The target is a histidine kinase domain-containing protein from Cyanophyceae.

Target sequence, possibly a single domain: MENAARSQLIYESKGVVYALPIEVENHLLRIGQEALTNAIKYANASQILVELMYDNAQCLLCVKDDGQGFGVGNISSLDGFGLLGMSERAEQIGAQLTIQSQPGQGTEIVVIFNRE

Starting minibinder: NEPEVDVIARFLKESEGDFLFRRILRFFLNPDGTPKPEFDTEIDADNPEEPGILTLRVRITESQLREFIRRVFQ

Backbone model:
Amino acid sequence: MENAARSQLIYESKGVVYALPIEVENHLLRIGQEALTNAIKYANASQILVELMYDNAQCLLCVKDDGQGFGVGNISSLDGFGLLGMSERAEQIGAQLTIQSQPGQGTEIVVIFNRE
Amino acid sequence: NEPEVDVIARFLKESEGDFLFRRILRFFLNPDGTPKPEFDTEIDADNPEEPGILTLRVRITESQLREFIRRVFQ
Repeated sequence: MENAARSQLIYESKGVVYALPIEVENHLLRIGQEALTNAIKYANASQILVELMYDNAQCLLCVKDDGQGFGVGNISSLDGFGLLGMSERAEQIGAQLTIQSQPGQGTEIVVIFNRE
Repeated sequence: NEPEVDVIARFLKESEGDFLFRRILRFFLNPDGTPKPEFDTEIDADNPEEPGILTLRVRITESQLREFIRRVFQ
């Protein structure tokens, strides 16, 4: 009998891994940490996807959940989900950050660092 | 070993850097690419000769997920 509290974590890796500058790696780690923490705290999700994708031009980190989501236009939501902090970290390394969330439709955080 | 395991063991030995890729694999897998016994992990690699495509599916409790975040993303 399955425990109803269990989720599925899916990790996908694509491409040939390469090293990034340590400052870039640290900022991407903190963005990932915040996104995953939000998924635990707020989403009540059954599935969480972590994706790393490497190609010659860019490294992509994606954290996606199928949980309850939120309205990204709400200023109170920004404080509660660390979205400003993630945006500031992405800006500091010149990465593109995309946040997509709607009530009932889960949350997707994508950060793309362009190495070239 | 299964072809997927051999592919993963090669990734663990050949990859440079200590970023998320190796941290995540090391958290769930033994150095030889087999799942650690404390996790319910399924490994899917579409082609053992095709580099860079790997999926792990882990049935995970909230407590395990918090430890994953703490150990991997710290």

All structures and binding outcomes here are computed predictions, and none has been measured.

## Mutant 1

We begin with Val72Ala and Phe73Tyr, near the binder's C-terminus. Val72 grazes target Leu29, while Phe73 lies against Leu29, Gly32, Gln33 and Leu36 on a target helix.

The prediction is that these swaps render the binder less potent. Tyr73 keeps the old packing and adds a backbone hydrogen bond to target Arg30, but Ala72 loses touch, and binder Leu20 leaves target Leu61. Thinner hydrophobic packing may outweigh the new bond.

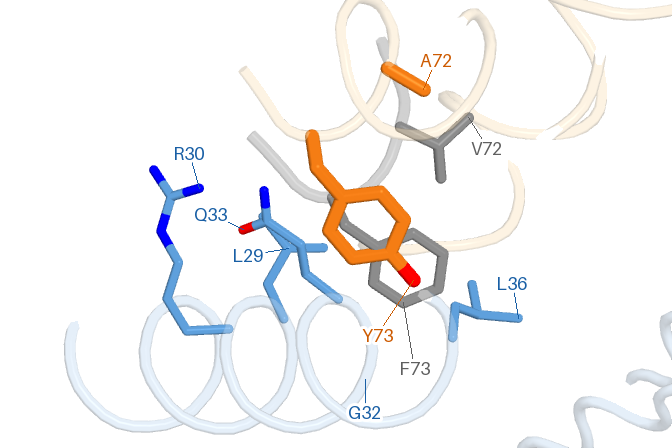
Phe73Tyr and Val72Ala with target Leu29, Arg30, Gly32, Gln33 and Leu36; old side chains are gray, new ones orange and target residues blue. Only one of the repeated predictions is pictured each time, with dashes for its possible hydrogen bonds; the text follows the consensus of the predictions, so the two can differ.

## Mutant 2

Next come Gly52Phe, Val58Leu and Arg59Phe. Gly52, in a loop, brushes target Ser13 to Gly15. On the binder's second strand, Val58 pairs its backbone with target Leu9, and Arg59 skims target Arg6 and Ser7.

Introduced into the starting design, they produce a predicted loss in binding. Phe52 makes a backbone bond to target Gly15, Leu58 adds packing on Leu9, and Phe59 meets Gln8. Yet binder Leu20, Phe21 and Phe28 each lose a contact, so gains along the strand may come at the neighboring helix's expense.

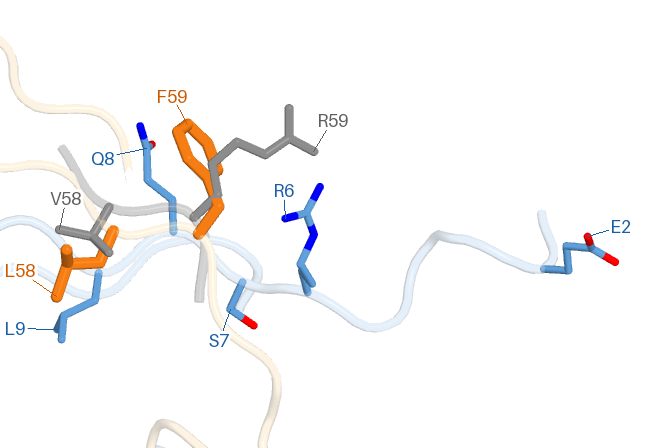
Val58Leu and Arg59Phe with target Arg6, Ser7, Gln8 and Leu9.

## Mutant 3

Thr55Arg and Val58Tyr both alter the second strand. Thr55 rests on target Glu12, and Val58 makes the backbone pairing with target Leu9.

Swapping these in is expected to leave a stronger binder, and this becomes the working design. Neither new residue holds a steady contact. Instead the binder shifts, and its N-terminal segment engages the target strand: binder Val5 packs on Ser7, and binder Asp6 pairs with the Ser7 and Leu9 backbone. The gain probably reflects this rearrangement, which cannot be assigned to either swap.

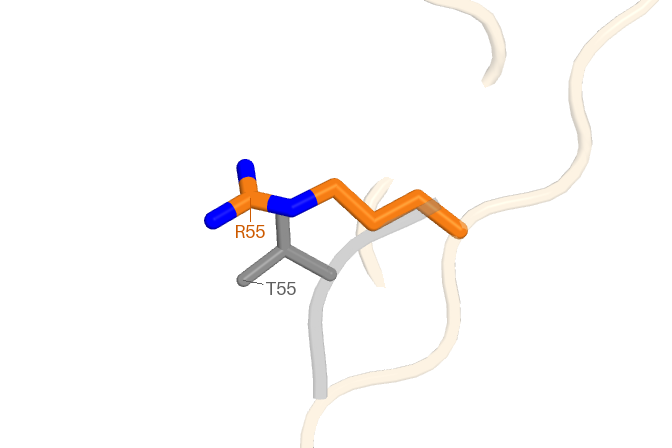
Thr55Arg, with the old binder laid onto the new pose and no target residue near enough to draw.

## Mutant 4

Now take Arg57Ile and Gln74Arg. Strand residue Arg57 has no steady partner, and the terminal Gln74 lightly touches target Leu29, Arg30 and Gln33.

The model expects binding to fall sharply. Ile57 packs on target Gln8 and Ile10, while Arg74 only grazes Arg30. The binder moves and loses its Val5 and Asp6 contacts, so the new hydrophobic patch apparently fails to repay the lost pairing.

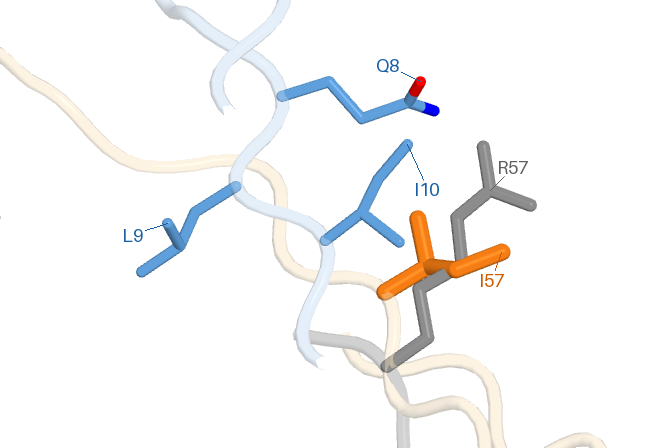
Arg57Ile with target Gln8, Leu9 and Ile10, the old binder laid onto the new pose.

## Mutant 5

Ala9Gly and Leu20Phe change the binder's first and second helices. Both old residues pack on target Tyr11, and Leu20 also reaches target Leu52.

In the model, this pair tends to worsen binding greatly. Gly9 hardly meets Tyr11, Phe20 turns to target Leu29 and Val50, and binder Ile69 loses target Gln33. Uncovering the Tyr11 ring may be costly, and glycine may also loosen the binder's backbone.

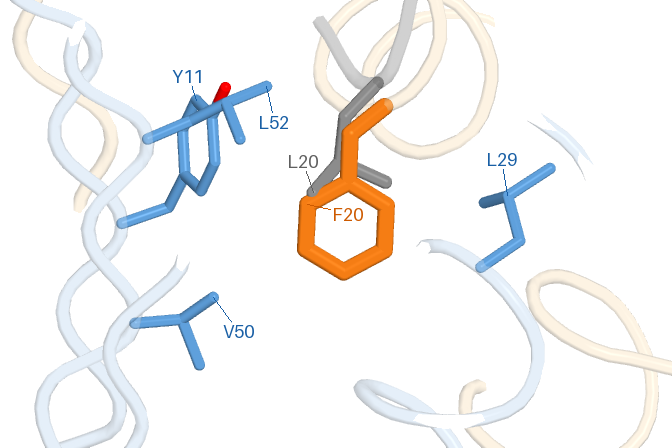
Leu20Phe with target Tyr11, Leu29, Val50 and Leu52.

## Mutant 6

The swaps are Asp6Tyr, Gly17Val and Ile69Phe. Asp6 pairs with the target strand and forms a salt bridge to its Arg6. Gly17 brushes target Val17. Ile69, in the binder's third helix, packs on target Gln33, Leu36 and Ile40.

According to the prediction, this mutant binds far worse than the working design. No reliable pose emerges, so there are no new contacts to interpret. Losing the salt bridge and crowding the target helix are both plausible causes.

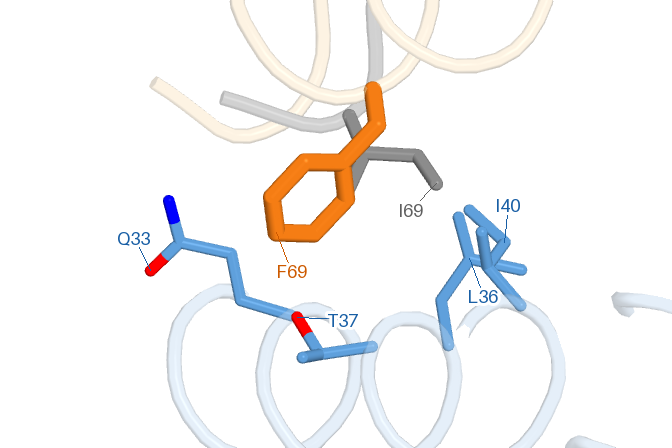
Ile69Phe with target Gln33, Leu36, Thr37 and Ile40.

## Mutant 7

Here we have Val7Glu, Phe19Ile and Ile24Gln. Val7 packs on target Leu9, and Ile24 on target Tyr11. Phe19 reaches from a loop to target Glu25, Leu28, Leu29 and Leu52.

These swaps may render the binder much less potent, by the model's estimate. Gln24 keeps Tyr11, but Glu7 loses contact and Ile19 merely grazes Glu25. The binder shifts, breaking its Asp6 pairing and bringing its Asp18 near the like-charged Glu25. Lost hydrophobic cover and repulsion probably both contribute.

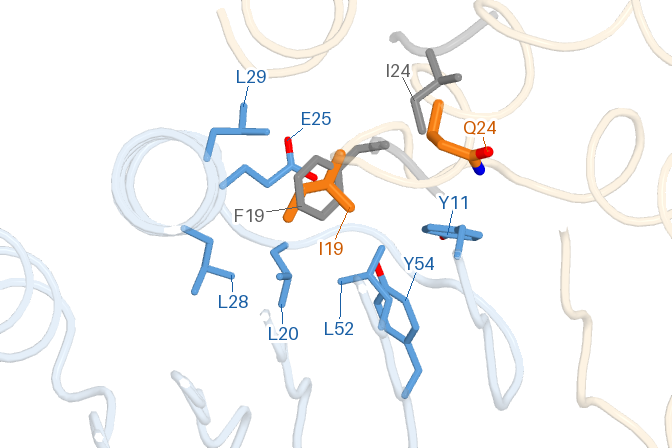
Phe19Ile and Ile24Gln with target Tyr11, Leu20, Glu25, Leu28, Leu29, Leu52 and Tyr54.

## Mutant 8

This mutant combines Arg10Leu, Leu20Ile and Arg59Tyr. Arg10 pairs with the target's Tyr11 backbone and forms a salt bridge to its Glu12. Leu20 touches target Tyr11 and Leu52, and Arg59 lies against the like-charged target Arg6.

Introduced into the working design, they produce a large predicted loss in binding. Ile20 keeps both partners and Tyr59 hydrogen-bonds to target Gln8, but Leu10 disengages and the binder moves, losing its Asp6 pairing. The Arg10 salt bridge may have helped hold the N-terminal segment in place.

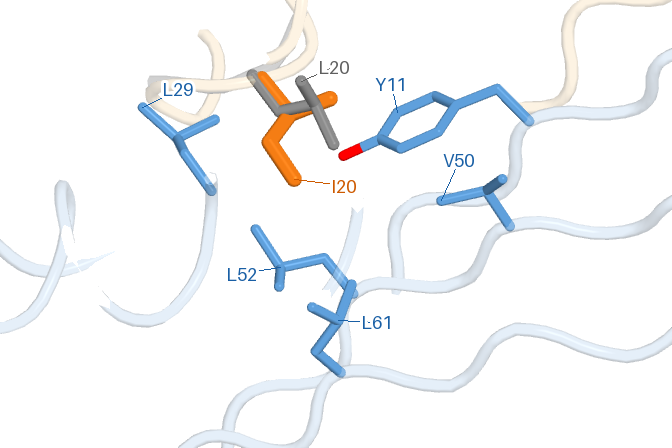
Leu20Ile with target Tyr11, Leu29, Val50, Leu52 and Leu61.

## Mutant 9

Leu20Val and Phe73Ser shorten two side chains. Leu20 spans target Tyr11 and Leu52, while Phe73 covers target Leu29, Gly32, Gln33 and Leu36.

Swapping them in is predicted to leave a much weaker binder. Val20 reaches only Tyr11. Ser73 touches target Arg30 and hydrogen-bonds to Gln33, but abandons both leucines. A polar bond seems a poor substitute for a broad nonpolar surface here.

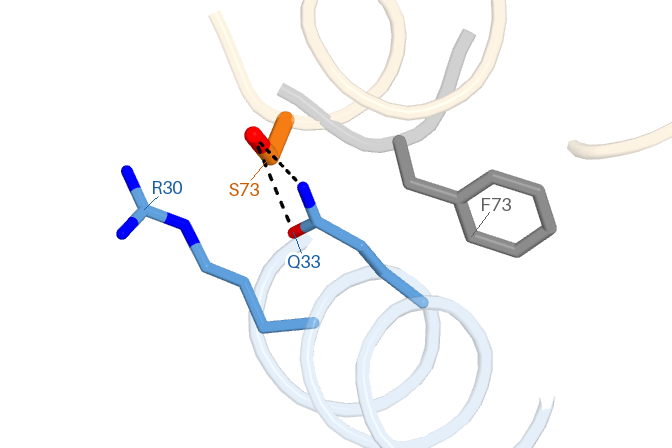
Phe73Ser with target Arg30 and Gln33, the old binder laid onto the new pose.

## Mutant 10

We turn to Ile8Leu and Gln74Met. Ile8 packs on target Gln8 and Ile10 and pairs with the Leu9 and Tyr11 backbone. Gln74 skims target Leu29, Arg30 and Gln33.

For this pair, the model expects binding to drop steeply. Met74 settles on Gln33, but Leu8 loses contact, and the shifted binder gives up its Asp6 pairing. Beta-branched isoleucine favors an extended backbone more than leucine does, which may explain the loss.

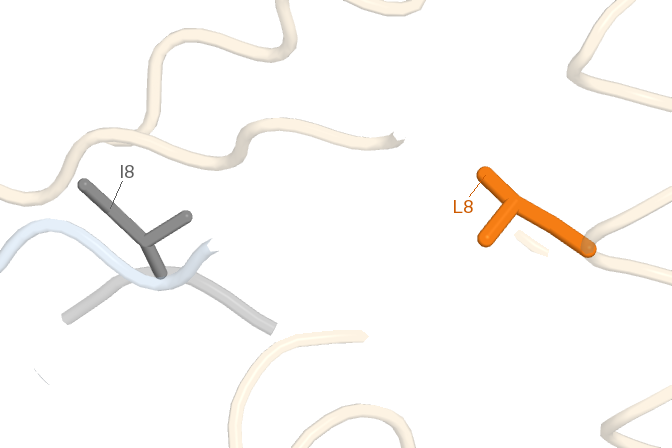
Ile8Leu, with the old binder laid onto the new pose and no target residue within drawing distance.

## Mutant 11

Consider Gly17Phe and Ile69Val. Gly17 just touches target Val17. Ile69 packs on target Gln33, Leu36 and Ile40, with a backbone bond to Gln33.

Together they tend to worsen predicted binding. Phe17 adds no real contact, while the shorter Val69 loses Ile40 and the backbone bond. The binder also shifts off its Asp6 pairing. Position 69 may need isoleucine's reach.

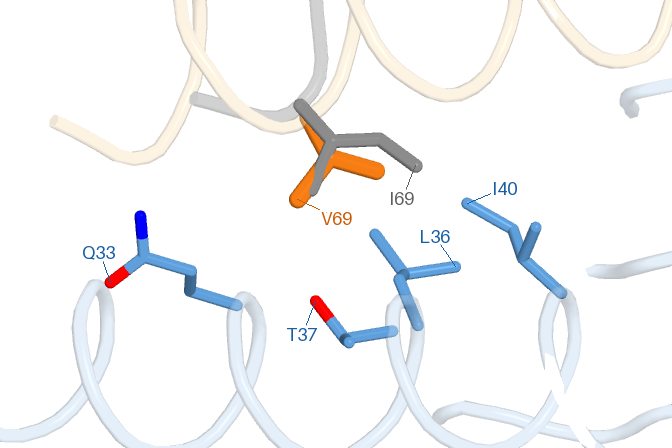
Ile69Val with target Gln33, Leu36, Thr37 and Ile40.

## Mutant 12

The swaps are Phe21Gln, Thr41Ile and Tyr58Val. Phe21, in the second helix, packs on target Tyr11. Thr41 and Tyr58, on the first and second strands, have no steady target partners.

According to the prediction, this mutant binds better, and it becomes the working design. Gln21 still packs on Tyr11 and now hydrogen-bonds to it and to target Ser13. Ile41 makes no lasting contact. The binder shifts, trading its Asp6 pairing for the original bond between Val58 and target Leu9, while binder Asp18 hydrogen-bonds to target Tyr54. Glutamine's polar bonds and valine's preference for strands may both help.

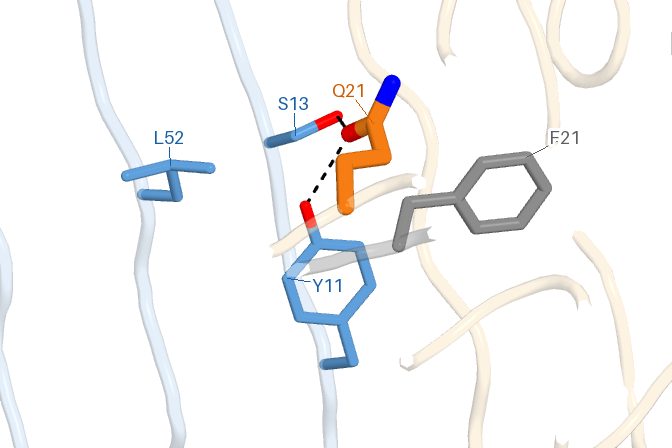
Phe21Gln with target Tyr11, Ser13 and Leu52.

## Mutant 13

Next are Leu20Tyr, Thr61Met and Gln74Glu. Leu20 now touches target Leu52, loop residue Thr61 rests on target Arg6, and Gln74 brushes target Leu29 and Arg30.

The model suggests these render the binder less potent. Tyr20 packs widely on target Tyr11, Leu28, Leu29, Val50, Leu52 and Leu61, and bonds to the Leu28 backbone. However, Met61 disengages, Glu74 remains peripheral, and the binder shifts, separating its Gln21 from Tyr11 and breaking its Asp18 bond to target Tyr54. Filling one pocket may displace useful contacts nearby.

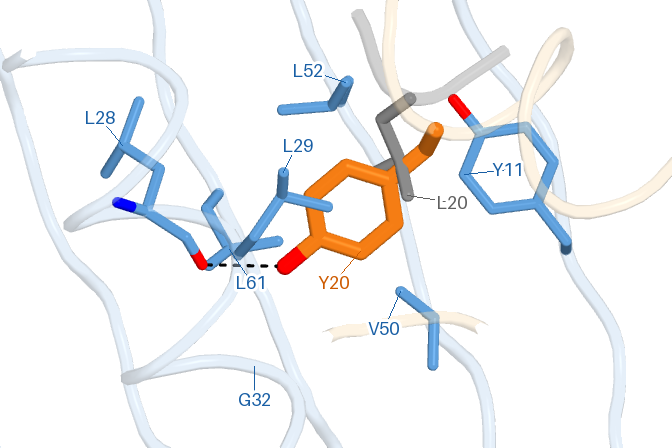
Leu20Tyr with target Tyr11, Leu28, Leu29, Gly32, Val50, Leu52 and Leu61.

## Mutant 14

Now take Phe19Trp and Leu54Ile. Phe19 sits among target Leu20, Glu25, Leu28 and Leu29. Leu54, on the second strand, pairs with the target's Ser13 backbone.

Introduced into the working design, they produce a loss in computed binding. Ile54 keeps the pairing. Trp19 hydrogen-bonds to target Tyr54 but loses target Leu20, and binder Gln21 loses its bond to target Tyr11. The larger ring may fit this hollow less well.

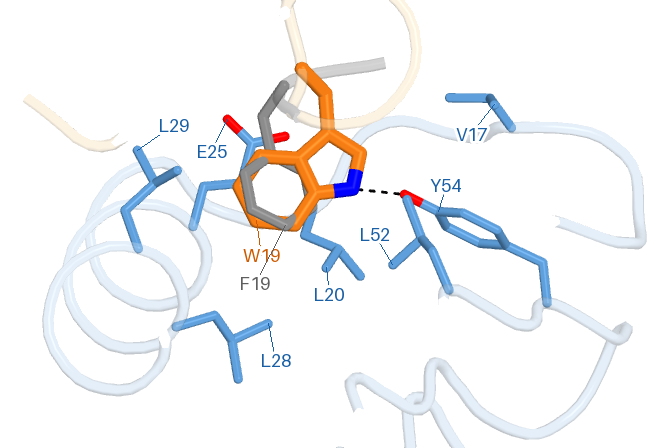
Phe19Trp with target Val17, Leu20, Glu25, Leu28, Leu29, Leu52 and Tyr54.

## Mutant 15

This mutant carries Phe19Tyr, Gly52Ala and Phe73Leu. Phe19 occupies the hollow by target Leu20 and Leu28, Gly52 skims target Ser13 to Gly15, and Phe73 covers target Leu29, Gly32, Gln33 and Leu36.

Swapping these in should, by prediction, leave a far weaker binder. Tyr19 keeps only target Glu25 and Leu29, Ala52 loses touch, and Leu73 meets just Arg30 and Gln33. The binder moves, and its Gln21 hydrogen bonds break. Disturbing both phenylalanine anchors is a likely cause.

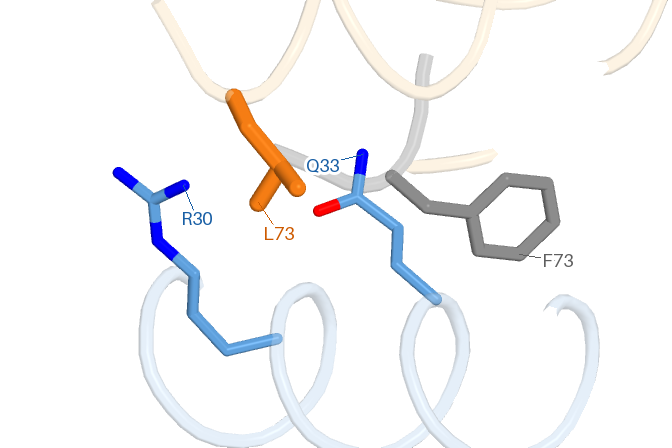
Phe73Leu with target Arg30 and Gln33, the old binder laid onto the new pose.

## Mutant 16

Phe19Leu and Gln21Lys lie close together. Phe19 packs on target Leu20, Glu25, Leu28 and Leu29, while Gln21 hydrogen-bonds to target Tyr11 and Ser13.

Here the model expects binding to fall. Leu19 only grazes Glu25 and Leu29, and Lys21 gives up both bonds to rest on target Val17. Leucine probably underfills the hollow, and lysine cannot both donate and accept hydrogen bonds as glutamine's amide does.

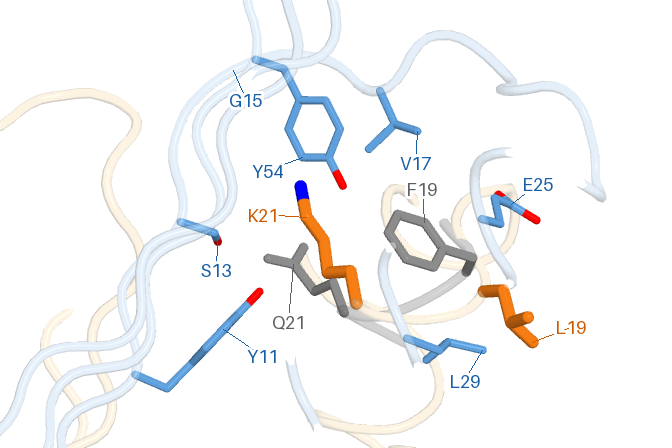
Gln21Lys and Phe19Leu with target Tyr11, Ser13, Gly15, Val17, Glu25, Leu29 and Tyr54.

## Mutant 17

Consider Leu20Gln, Ile69Leu and Phe73Met. Leu20 touches target Leu52. Ile69 and Phe73 together cover the target helix from Leu29 to Ile40.

In the model, the combination tends to worsen binding severely. The binder finds no dependable pose, so contacts cannot explain the result. Placing a polar group in a greasy site while reshaping both helix contacts may simply be too disruptive.

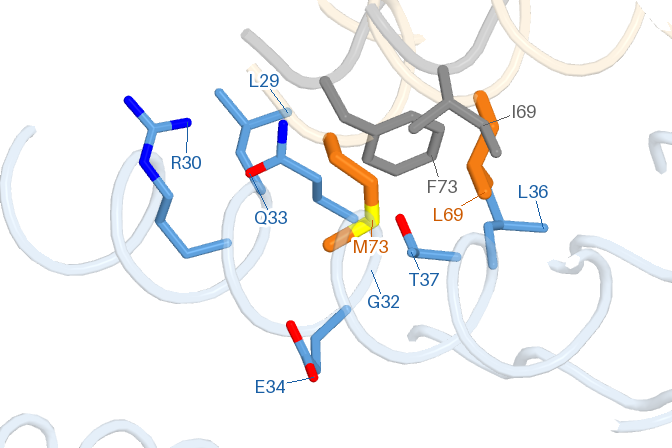
Phe73Met and Ile69Leu, laid onto the earlier pose, with target Leu29, Arg30, Gly32, Gln33, Glu34, Leu36 and Thr37.

## Mutant 18

The swaps are Asp18Ile and Arg59Gln. Loop residue Asp18 packs on target Val17 and Tyr54 and hydrogen-bonds to the latter. Arg59 lies on target Arg6 and makes a backbone bond to it.

According to the prediction, this mutant binds worse than the working design. Ile18 moves to target Val17, Tyr18 and Ala19, Gln59 only skims Arg6 to Gln8, and binder Phe19 loses target Leu28. The lost hydrogen bonds probably matter more than the added nonpolar contact.

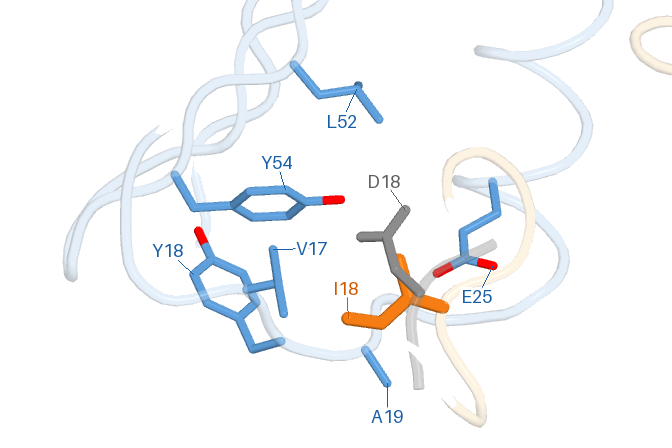
Asp18Ile with target Val17, Tyr18, Ala19, Glu25, Leu52 and Tyr54.

## What the target wants

The best design is mutant 12, predicted to bind far better than the start, with a confidently modelled interface. It carries Phe21Gln, Thr41Ile and Thr55Arg, with position 58 back to valine.

Final sequence: NEPEVDVIARFLKESEGDFLQRRILRFFLNPDGTPKPEFDIEIDADNPEEPGILRLRVRITESQLREFIRRVFQ

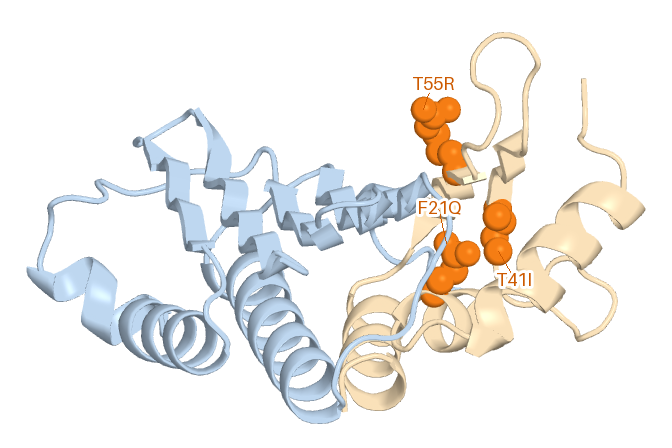
The final complex, with the target pale blue, the binder pale orange and side chains that differ from the start as orange spheres.

Because swaps always come in groups, preferences at single positions are inferences. The predictions favor a binder strand whose Leu54, Leu56, Val58 and Ile60 pair with the backbone of target Ser13, Tyr11, Leu9 and Ser7. Alongside, binder Arg55 offers a positive charge to target Glu12.

Hydrophobic anchors flank this pairing. The model favors phenylalanine at binder position 19, against target Leu20, Leu28 and Leu29, and leucine at 20, against target Leu52. On the target helix, it favors isoleucine at 69 by Leu36 and Ile40, and phenylalanine at 73 over Gly32. Binder Phe28, Leu65 and Phe68 cover target Leu9.

At the polar rim, the predictions favor side chains that hydrogen-bond: binder Gln21 to target Tyr11 and Ser13, and binder Asp18 to target Tyr54. They argue against shrinking, enlarging or adding polarity to the anchors, and against extra contacts that pull these neighbors out of place.